# Reshaping a nanobody against riboflavin synthase

Target, bacterial riboflavin synthase: MDKIFTGVVQGTALILKIEENNDHLIHIVQFPEELLTGLAIGDSVSYNGCCLTVAAIDNSHVGFYLFTDTLLKTALGRLAAGDKVNIERVAA

Starting nanobody binder, numbered sequentially along its chain: DVQLQASGGGSVQAGGSLRLSCVASQNINRFLFMGWYRQVPGSQRERVALISKAGSSYAGSVEGRFTISRDNAKNSIYLQMNNLKPEDSAVYYCRALSLDDYWGQGTQVTVSS

Nothing here is measured: every structure and every effect on binding is a model's prediction.

## Trial 1: serine 52 to alanine, leucine 99 to methionine

What do these binder replacements do to the strength of the complex?

Prediction: They weaken it. Originally, the binder's Ser52 grazes target Ala55 and Ala56, while Leu99 rests against target Leu16 and makes a backbone hydrogen bond to Lys17. The variant cannot be placed reliably, and neither replacement can be blamed alone. The starting design remains the running best.

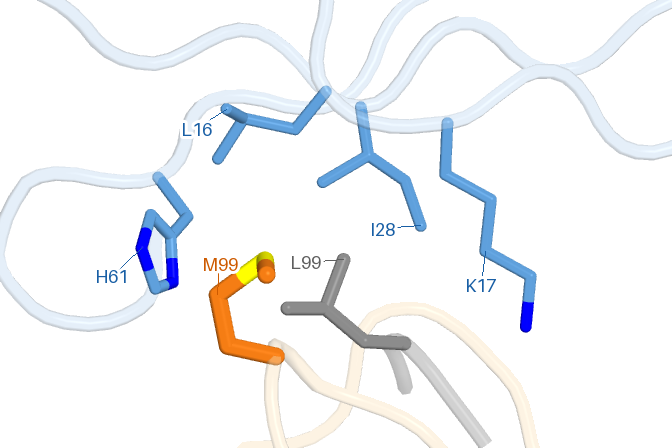
Leucine 99 to methionine, with the old side chain gray, the new one orange, and target Leu16, Lys17, Ile28 and His61 blue. Here and below, any dashes link polar atoms that lie close in one sampled model; some don't hold up in repeat predictions, and the text doesn't count them.

## Trial 2: aspartate 100 to glutamate, aspartate 101 to proline

Does this variant bind more tightly than the running best?

Prediction: No, less tightly. The binder's Asp100 skims target Lys17, and Asp101 lies near the similarly charged target Glu19. Removing that repulsion might help, but the variant has no dependable binding position. Proline's rigidity or glutamate's extra length may unsettle the CDR3 loop.

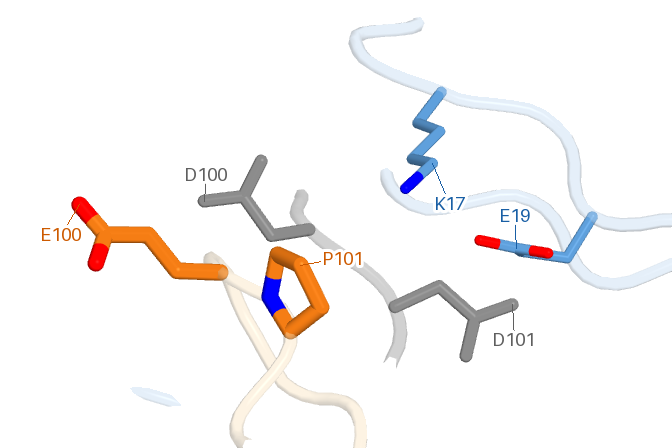
Aspartate 100 to glutamate and aspartate 101 to proline, beside target Lys17 and Glu19.

## Trial 3: serine 98 to glycine, leucine 99 to arginine

Is this variant an improvement on the running best?

Prediction: No, a large step backward. The binder's Ser98 lightly touches target Lys17 and Ile28, and Leu99 meets target Leu16. No convincing complex emerges afterward. Glycine may loosen the loop, or charged arginine may suit the nonpolar contact poorly.

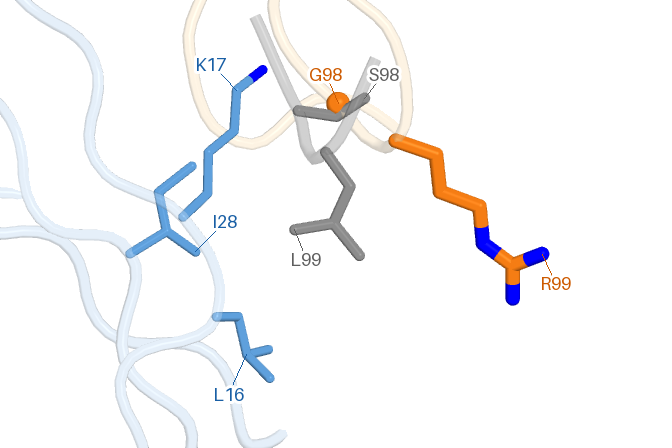
Serine 98 to glycine and leucine 99 to arginine, overlaid on the earlier pose, with target Leu16, Lys17 and Ile28.

## Trial 4: leucine 32 to tyrosine, aspartate 100 to tyrosine

Do these two tyrosines compromise binding?

Prediction: Yes, severely. The binder's Leu32, in CDR1, nestles against target Ile28, Ile57 and Asp58, while Asp100 just reaches target Lys17. The variant's placement is uncertain. A ring at 32 may be too bulky, and losing aspartate at 100 may also cost.

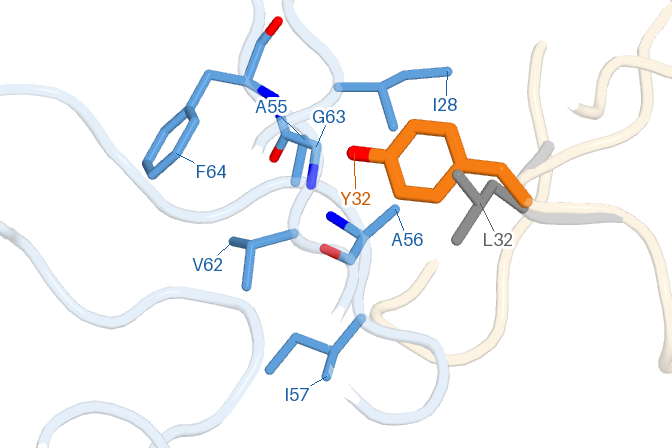
Leucine 32 to tyrosine, overlaid on the earlier pose, near target Ile28, Ala56 and Ile57.

## Trial 5: lysine 53 to asparagine

Is lysine 53 to asparagine worth making?

Prediction: Not for binding, where little change is expected. The binder's Lys53, in CDR2, has no consistent contact, whereas Asn53 leans on target Ile41. The added contact brings no evident benefit, so lysine stays.

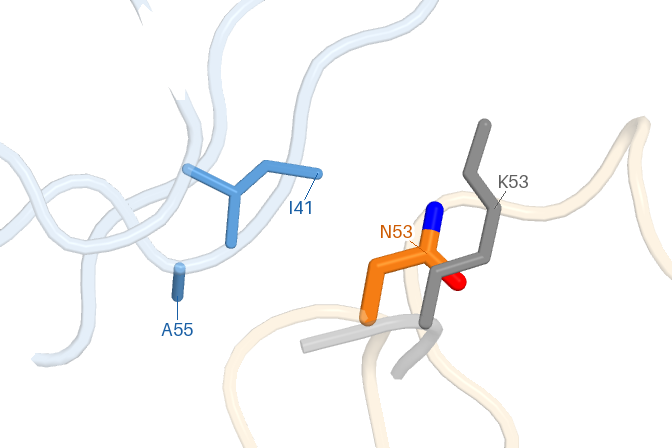
Lysine 53 to asparagine, with the old binder overlaid on the new pose, near target Ile41 and Ala55.

## Trial 6: serine 98 to threonine, leucine 99 to valine

Is this pair of replacements an upgrade?

Prediction: Yes, an upgrade, and both carry forward. The backbone hydrogen bond to target Lys17 passes from binder position 99 to Thr98, and Val99 settles against target His61 instead of Leu16. Elsewhere, binder Arg47 gains contact with target Asn21 and binder Leu97 with target Lys17, while binder Leu50 loses its packing against target Tyr65. Both new side chains branch near the backbone, which may favor an extended shape alongside the target's strand, though their contributions cannot be separated.

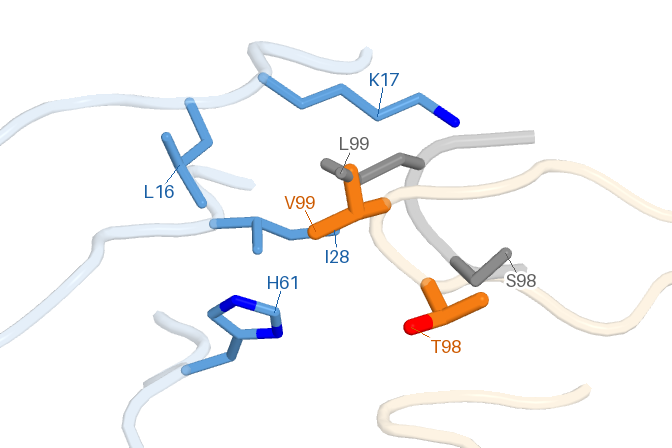
Serine 98 to threonine and leucine 99 to valine, with target Leu16, Lys17, Ile28 and His61.

## Trial 7: leucine 97 to phenylalanine

What does leucine 97 to phenylalanine do to the strength of the complex?

Prediction: It weakens it. The binder's Leu97 lies against target Lys17, Glu19, Ile26 and Ile28. Phe97 keeps all but Lys17, and binder Val99 picks up target Leu16. A flat, rigid ring probably fits this surface less well than leucine.

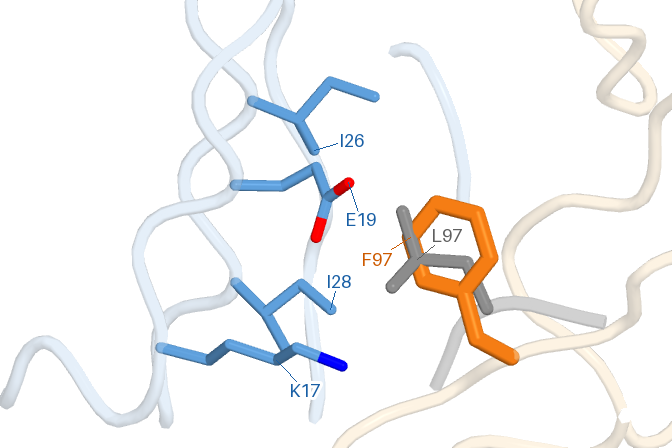
Leucine 97 to phenylalanine, among target Lys17, Glu19, Ile26 and Ile28.

## Trial 8: leucine 32 to aspartate, serine 52 to tyrosine

Does this variant hold the target more tightly than the running best?

Prediction: No, far less tightly. The binder's Leu32 contacts target Ile28, Ala56, Ile57, Asp58 and His61, and Ser52 hydrogen-bonds to the backbone of target Ala55. The variant finds no reliable arrangement. Aspartate would bring negative charge near target Asp58, and tyrosine may not fit serine's space.

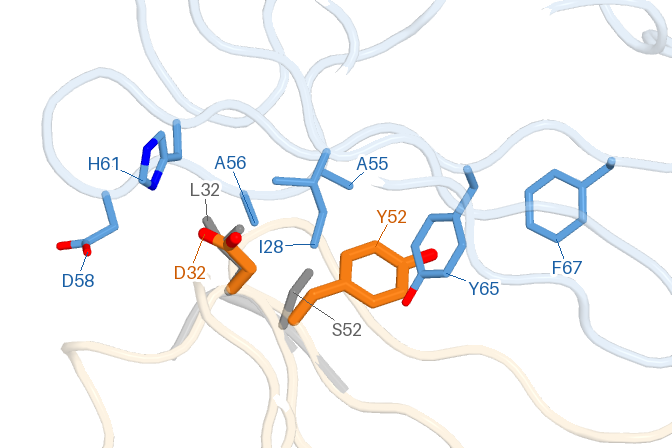
Leucine 32 to aspartate and serine 52 to tyrosine, overlaid on the earlier pose, near target Ile28, Ala55, Asp58 and Tyr65.

## Trial 9: leucine 32 to proline, arginine 95 to tyrosine

Do these replacements improve on the running best?

Prediction: No, they are a major step backward. They remove both the binder's well-packed Leu32 and the charge that lets Arg95 form a salt bridge with target Glu19. Arg95 also lies near the positive target Lys17, but any relief from that repulsion seems outweighed. The new contacts are unresolved.

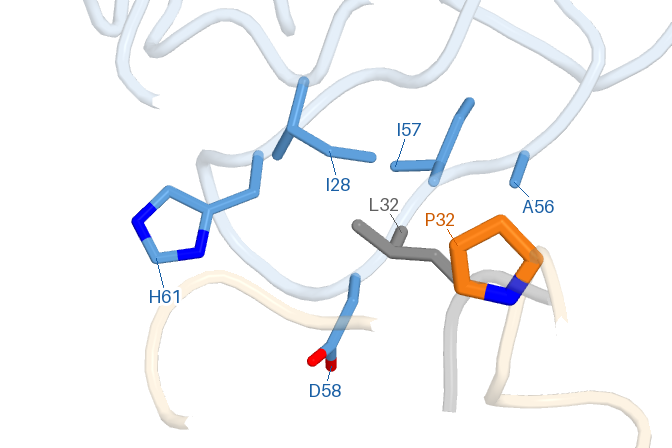
Leucine 32 to proline, with target Ile28, Ala56, Ile57, Asp58 and His61.

## Trial 10: threonine 98 to proline

Does threonine 98 to proline compromise binding?

Prediction: Yes, greatly. The binder's Thr98 makes a backbone hydrogen bond to target Lys17, whereas the proline variant cannot be positioned with confidence. Proline lacks an amide hydrogen and restricts backbone shape, either of which could break this pairing.

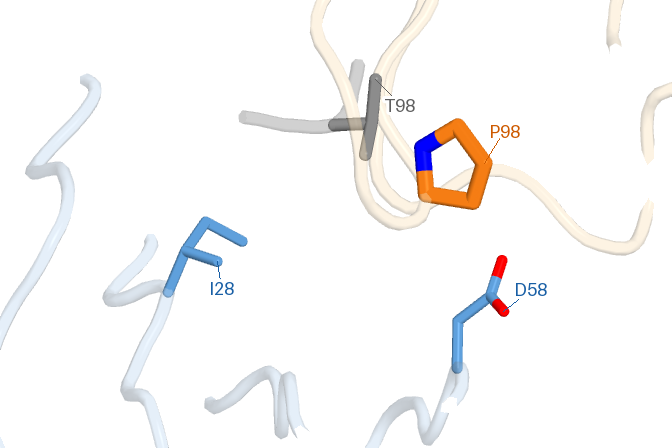
Threonine 98 to proline, with target Ile28 and Asp58.

## Trial 11: alanine 54 to glycine

Is alanine 54 to glycine worth it?

Prediction: Probably, yes. A gain in binding is expected, and glycine joins the running best. The binder's Ala54 presses against target Ala55, whereas Gly54 hydrogen-bonds to it, backbone to backbone. Dropping the methyl group plausibly lets the main chains approach more closely.

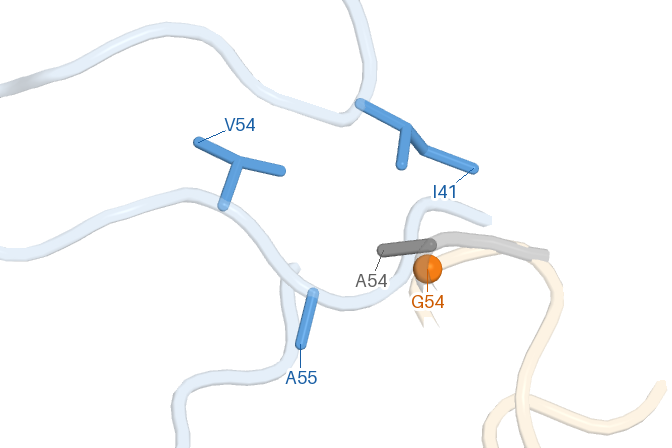
Alanine 54 to glycine, beside target Ile41, Val54 and Ala55.

## Trial 12: leucine 32 to phenylalanine, lysine 53 to arginine

Is this combination an upgrade?

Prediction: No, a steep downgrade. The binder's Leu32 occupies the patch around target Ile28 and Ile57, and Lys53 now touches target Ile41. The variant gives no trustworthy complex. Since nonpolar character at 32 and positive charge at 53 both survive, size or shape is the likelier problem.

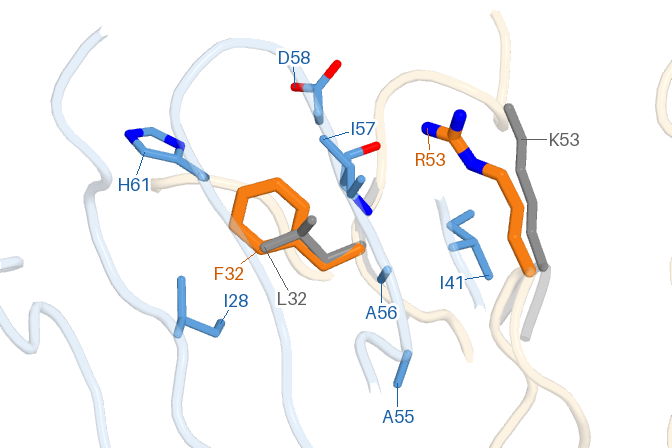
Leucine 32 to phenylalanine and lysine 53 to arginine, overlaid on the earlier pose, near target Ile28, Ile41 and Ile57.

## Trial 13: asparagine 29 to aspartate, glycine 54 to serine

How does this pair affect the strength of the complex?

Prediction: It weakens it. The binder's Asn29 brushes target Asp58, while Asp29 has no lasting contact, perhaps through charge repulsion. Binder Ser54 touches target Ala55 and hydrogen-bonds to its backbone, but glycine's direct bond between main chains is gone. Either change could account for the loss.

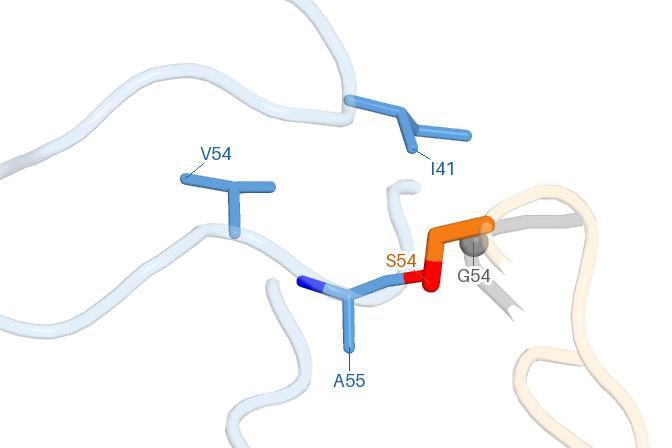
Glycine 54 to serine, beside target Ile41, Val54 and Ala55.

## Trial 14: phenylalanine 33 to isoleucine, leucine 50 to phenylalanine

Does this variant bind more tightly than the running best?

Prediction: No, much less tightly. The binder's Phe33 spans target Ile26, Ala55, Ala56, Gly63 and Tyr65, while Leu50 only skirts target Asn21, His24, Ile26 and Tyr65. Where the variant sits is unclear. Isoleucine may cover the broad patch poorly, and a ring at 50 may crowd its neighbors.

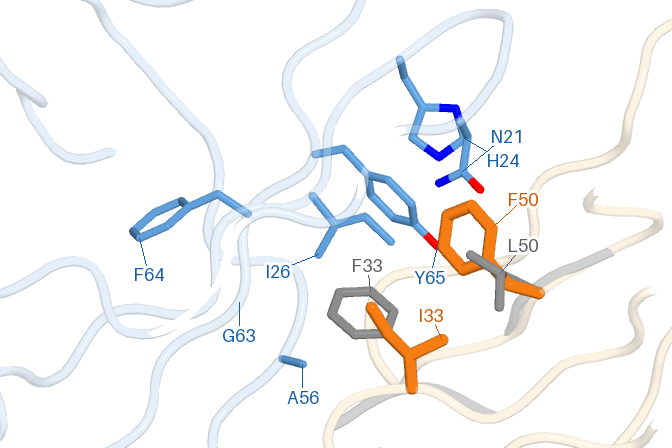
Phenylalanine 33 to isoleucine and leucine 50 to phenylalanine, overlaid on the earlier pose, near target His24, Ile26, Gly63 and Tyr65.

## Trial 15: leucine 97 to aspartate, valine 99 to isoleucine

Is this variant an improvement?

Prediction: No, a large setback. The binder's Leu97 contacts target Lys17, Glu19 and Ile28, while Val99 meets target Leu16 and His61 and makes a backbone hydrogen bond to Lys17. No reliable placement follows. Aspartate would trade nonpolar packing for a like charge near target Glu19, and isoleucine may add unwelcome bulk.

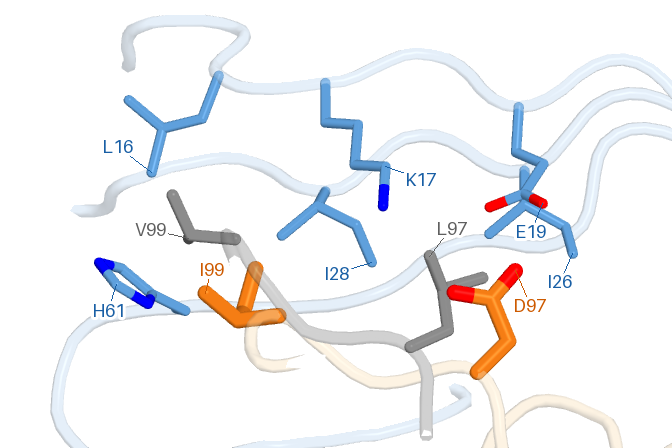
Leucine 97 to aspartate and valine 99 to isoleucine, near target Leu16, Lys17, Glu19 and Ile28.

## Trial 16: serine 57 to aspartate, aspartate 101 to glycine

Do these replacements compromise binding?

Prediction: No, they improve it, and both are kept. The binder's Ser57 grazes target His24 and Tyr65, whereas Asp57 rests against target Tyr65 and Phe67. Binder Asp101's faint contact with target Lys17 disappears with glycine, and binder Tyr37 gains a hydrogen bond to target Glu19. The benefit could come from closer packing, from removing a negative charge earlier found near Glu19, or from both.

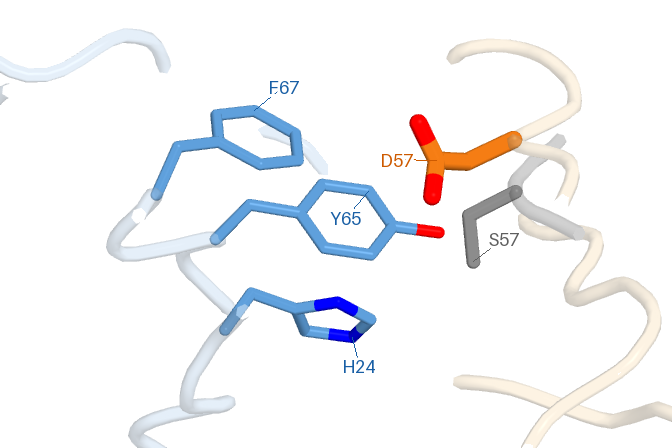
Serine 57 to aspartate, with target His24, Tyr65 and Phe67.

## Trial 17: valine 99 to alanine

Is valine 99 to alanine worthwhile?

Prediction: Probably, yes. Binding is expected to rise, and alanine carries forward. The binder's Val99 touches target Leu16 and His61, while Ala99 keeps only Leu16. Reduced contact does not explain a gain, though a smaller side chain may let the loop settle more comfortably.

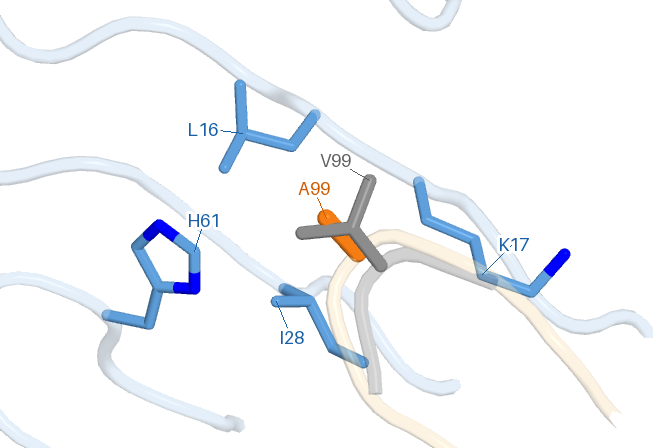
Valine 99 to alanine, with target Leu16, Lys17, Ile28 and His61.

## Trial 18: aspartate 100 to valine

Is aspartate 100 to valine an upgrade?

Prediction: No, a major downgrade. Both binder side chains only brush target Lys17, so the contacts leave this unexplained. Aspartate may offer longer-range attraction to the lysine or support the loop's shape.

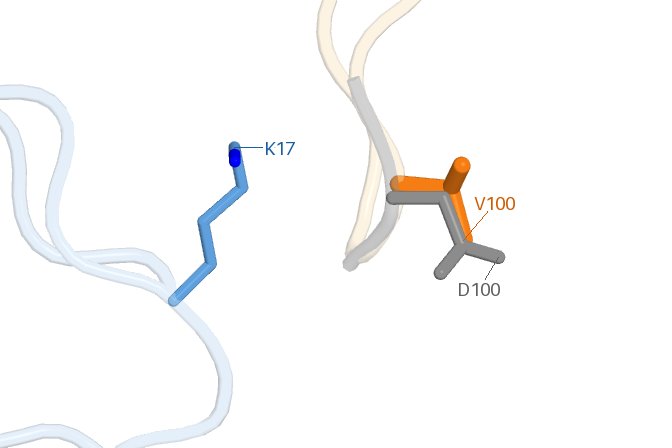
Aspartate 100 to valine, beside target Lys17.

## The resulting design

The best design overall comes from trial 17. Relative to the start, it carries alanine 54 to glycine, serine 57 to aspartate, serine 98 to threonine, leucine 99 to alanine and aspartate 101 to glycine. It is predicted to bind far better than the starting nanobody, with a confidently modelled interface.

Its sequence: DVQLQASGGGSVQAGGSLRLSCVASQNINRFLFMGWYRQVPGSQRERVALISKGGSDYAGSVEGRFTISRDNAKNSIYLQMNNLKPEDSAVYYCRALTADGYWGQGTQVTVSS

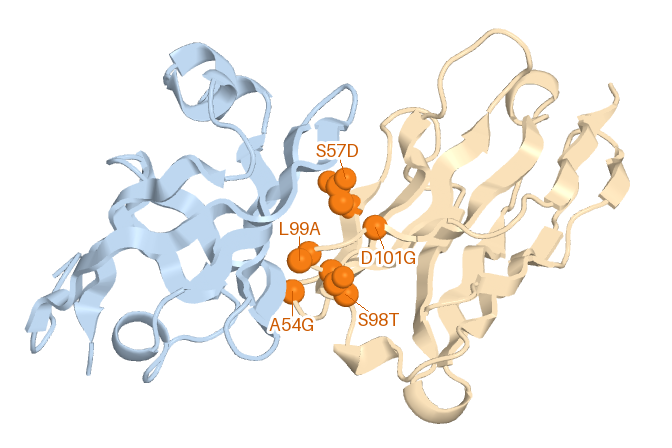
The whole final complex, with the target pale blue, the binder pale orange, and side chains that differ from the start as orange spheres.

## What this target wants from a binder

The predictions favor a nonpolar core of particular shapes: binder Leu32 against target Ile28 and Ile57, aromatic Phe33 across the patch around target Ile26 and Tyr65, and Leu97 along target Lys17 and Glu19. Polar partners surround it in the final model. Binder Arg95 and Tyr37 engage target Glu19, Arg47 forms a salt bridge with target Asp23, and Ser52 bonds to the backbone of target Ala55.

Beside the target's strands, the predictions favor small binder residues: glycine at 54 by target Ala55, and alanine at 99 by target Leu16. Binder Thr98, Asp57 and Gly101 are also favored, though each arrives as part of a pair, and Asp100 is worth keeping despite its slight contact.

They disfavor phenylalanine at binder position 97, proline at 98 and valine at 100. Paired replacements add more tentative warnings against rings or proline at 32, negative charge at 32 or 97, bulk at 52 or 99, and giving up Phe33 or Arg95.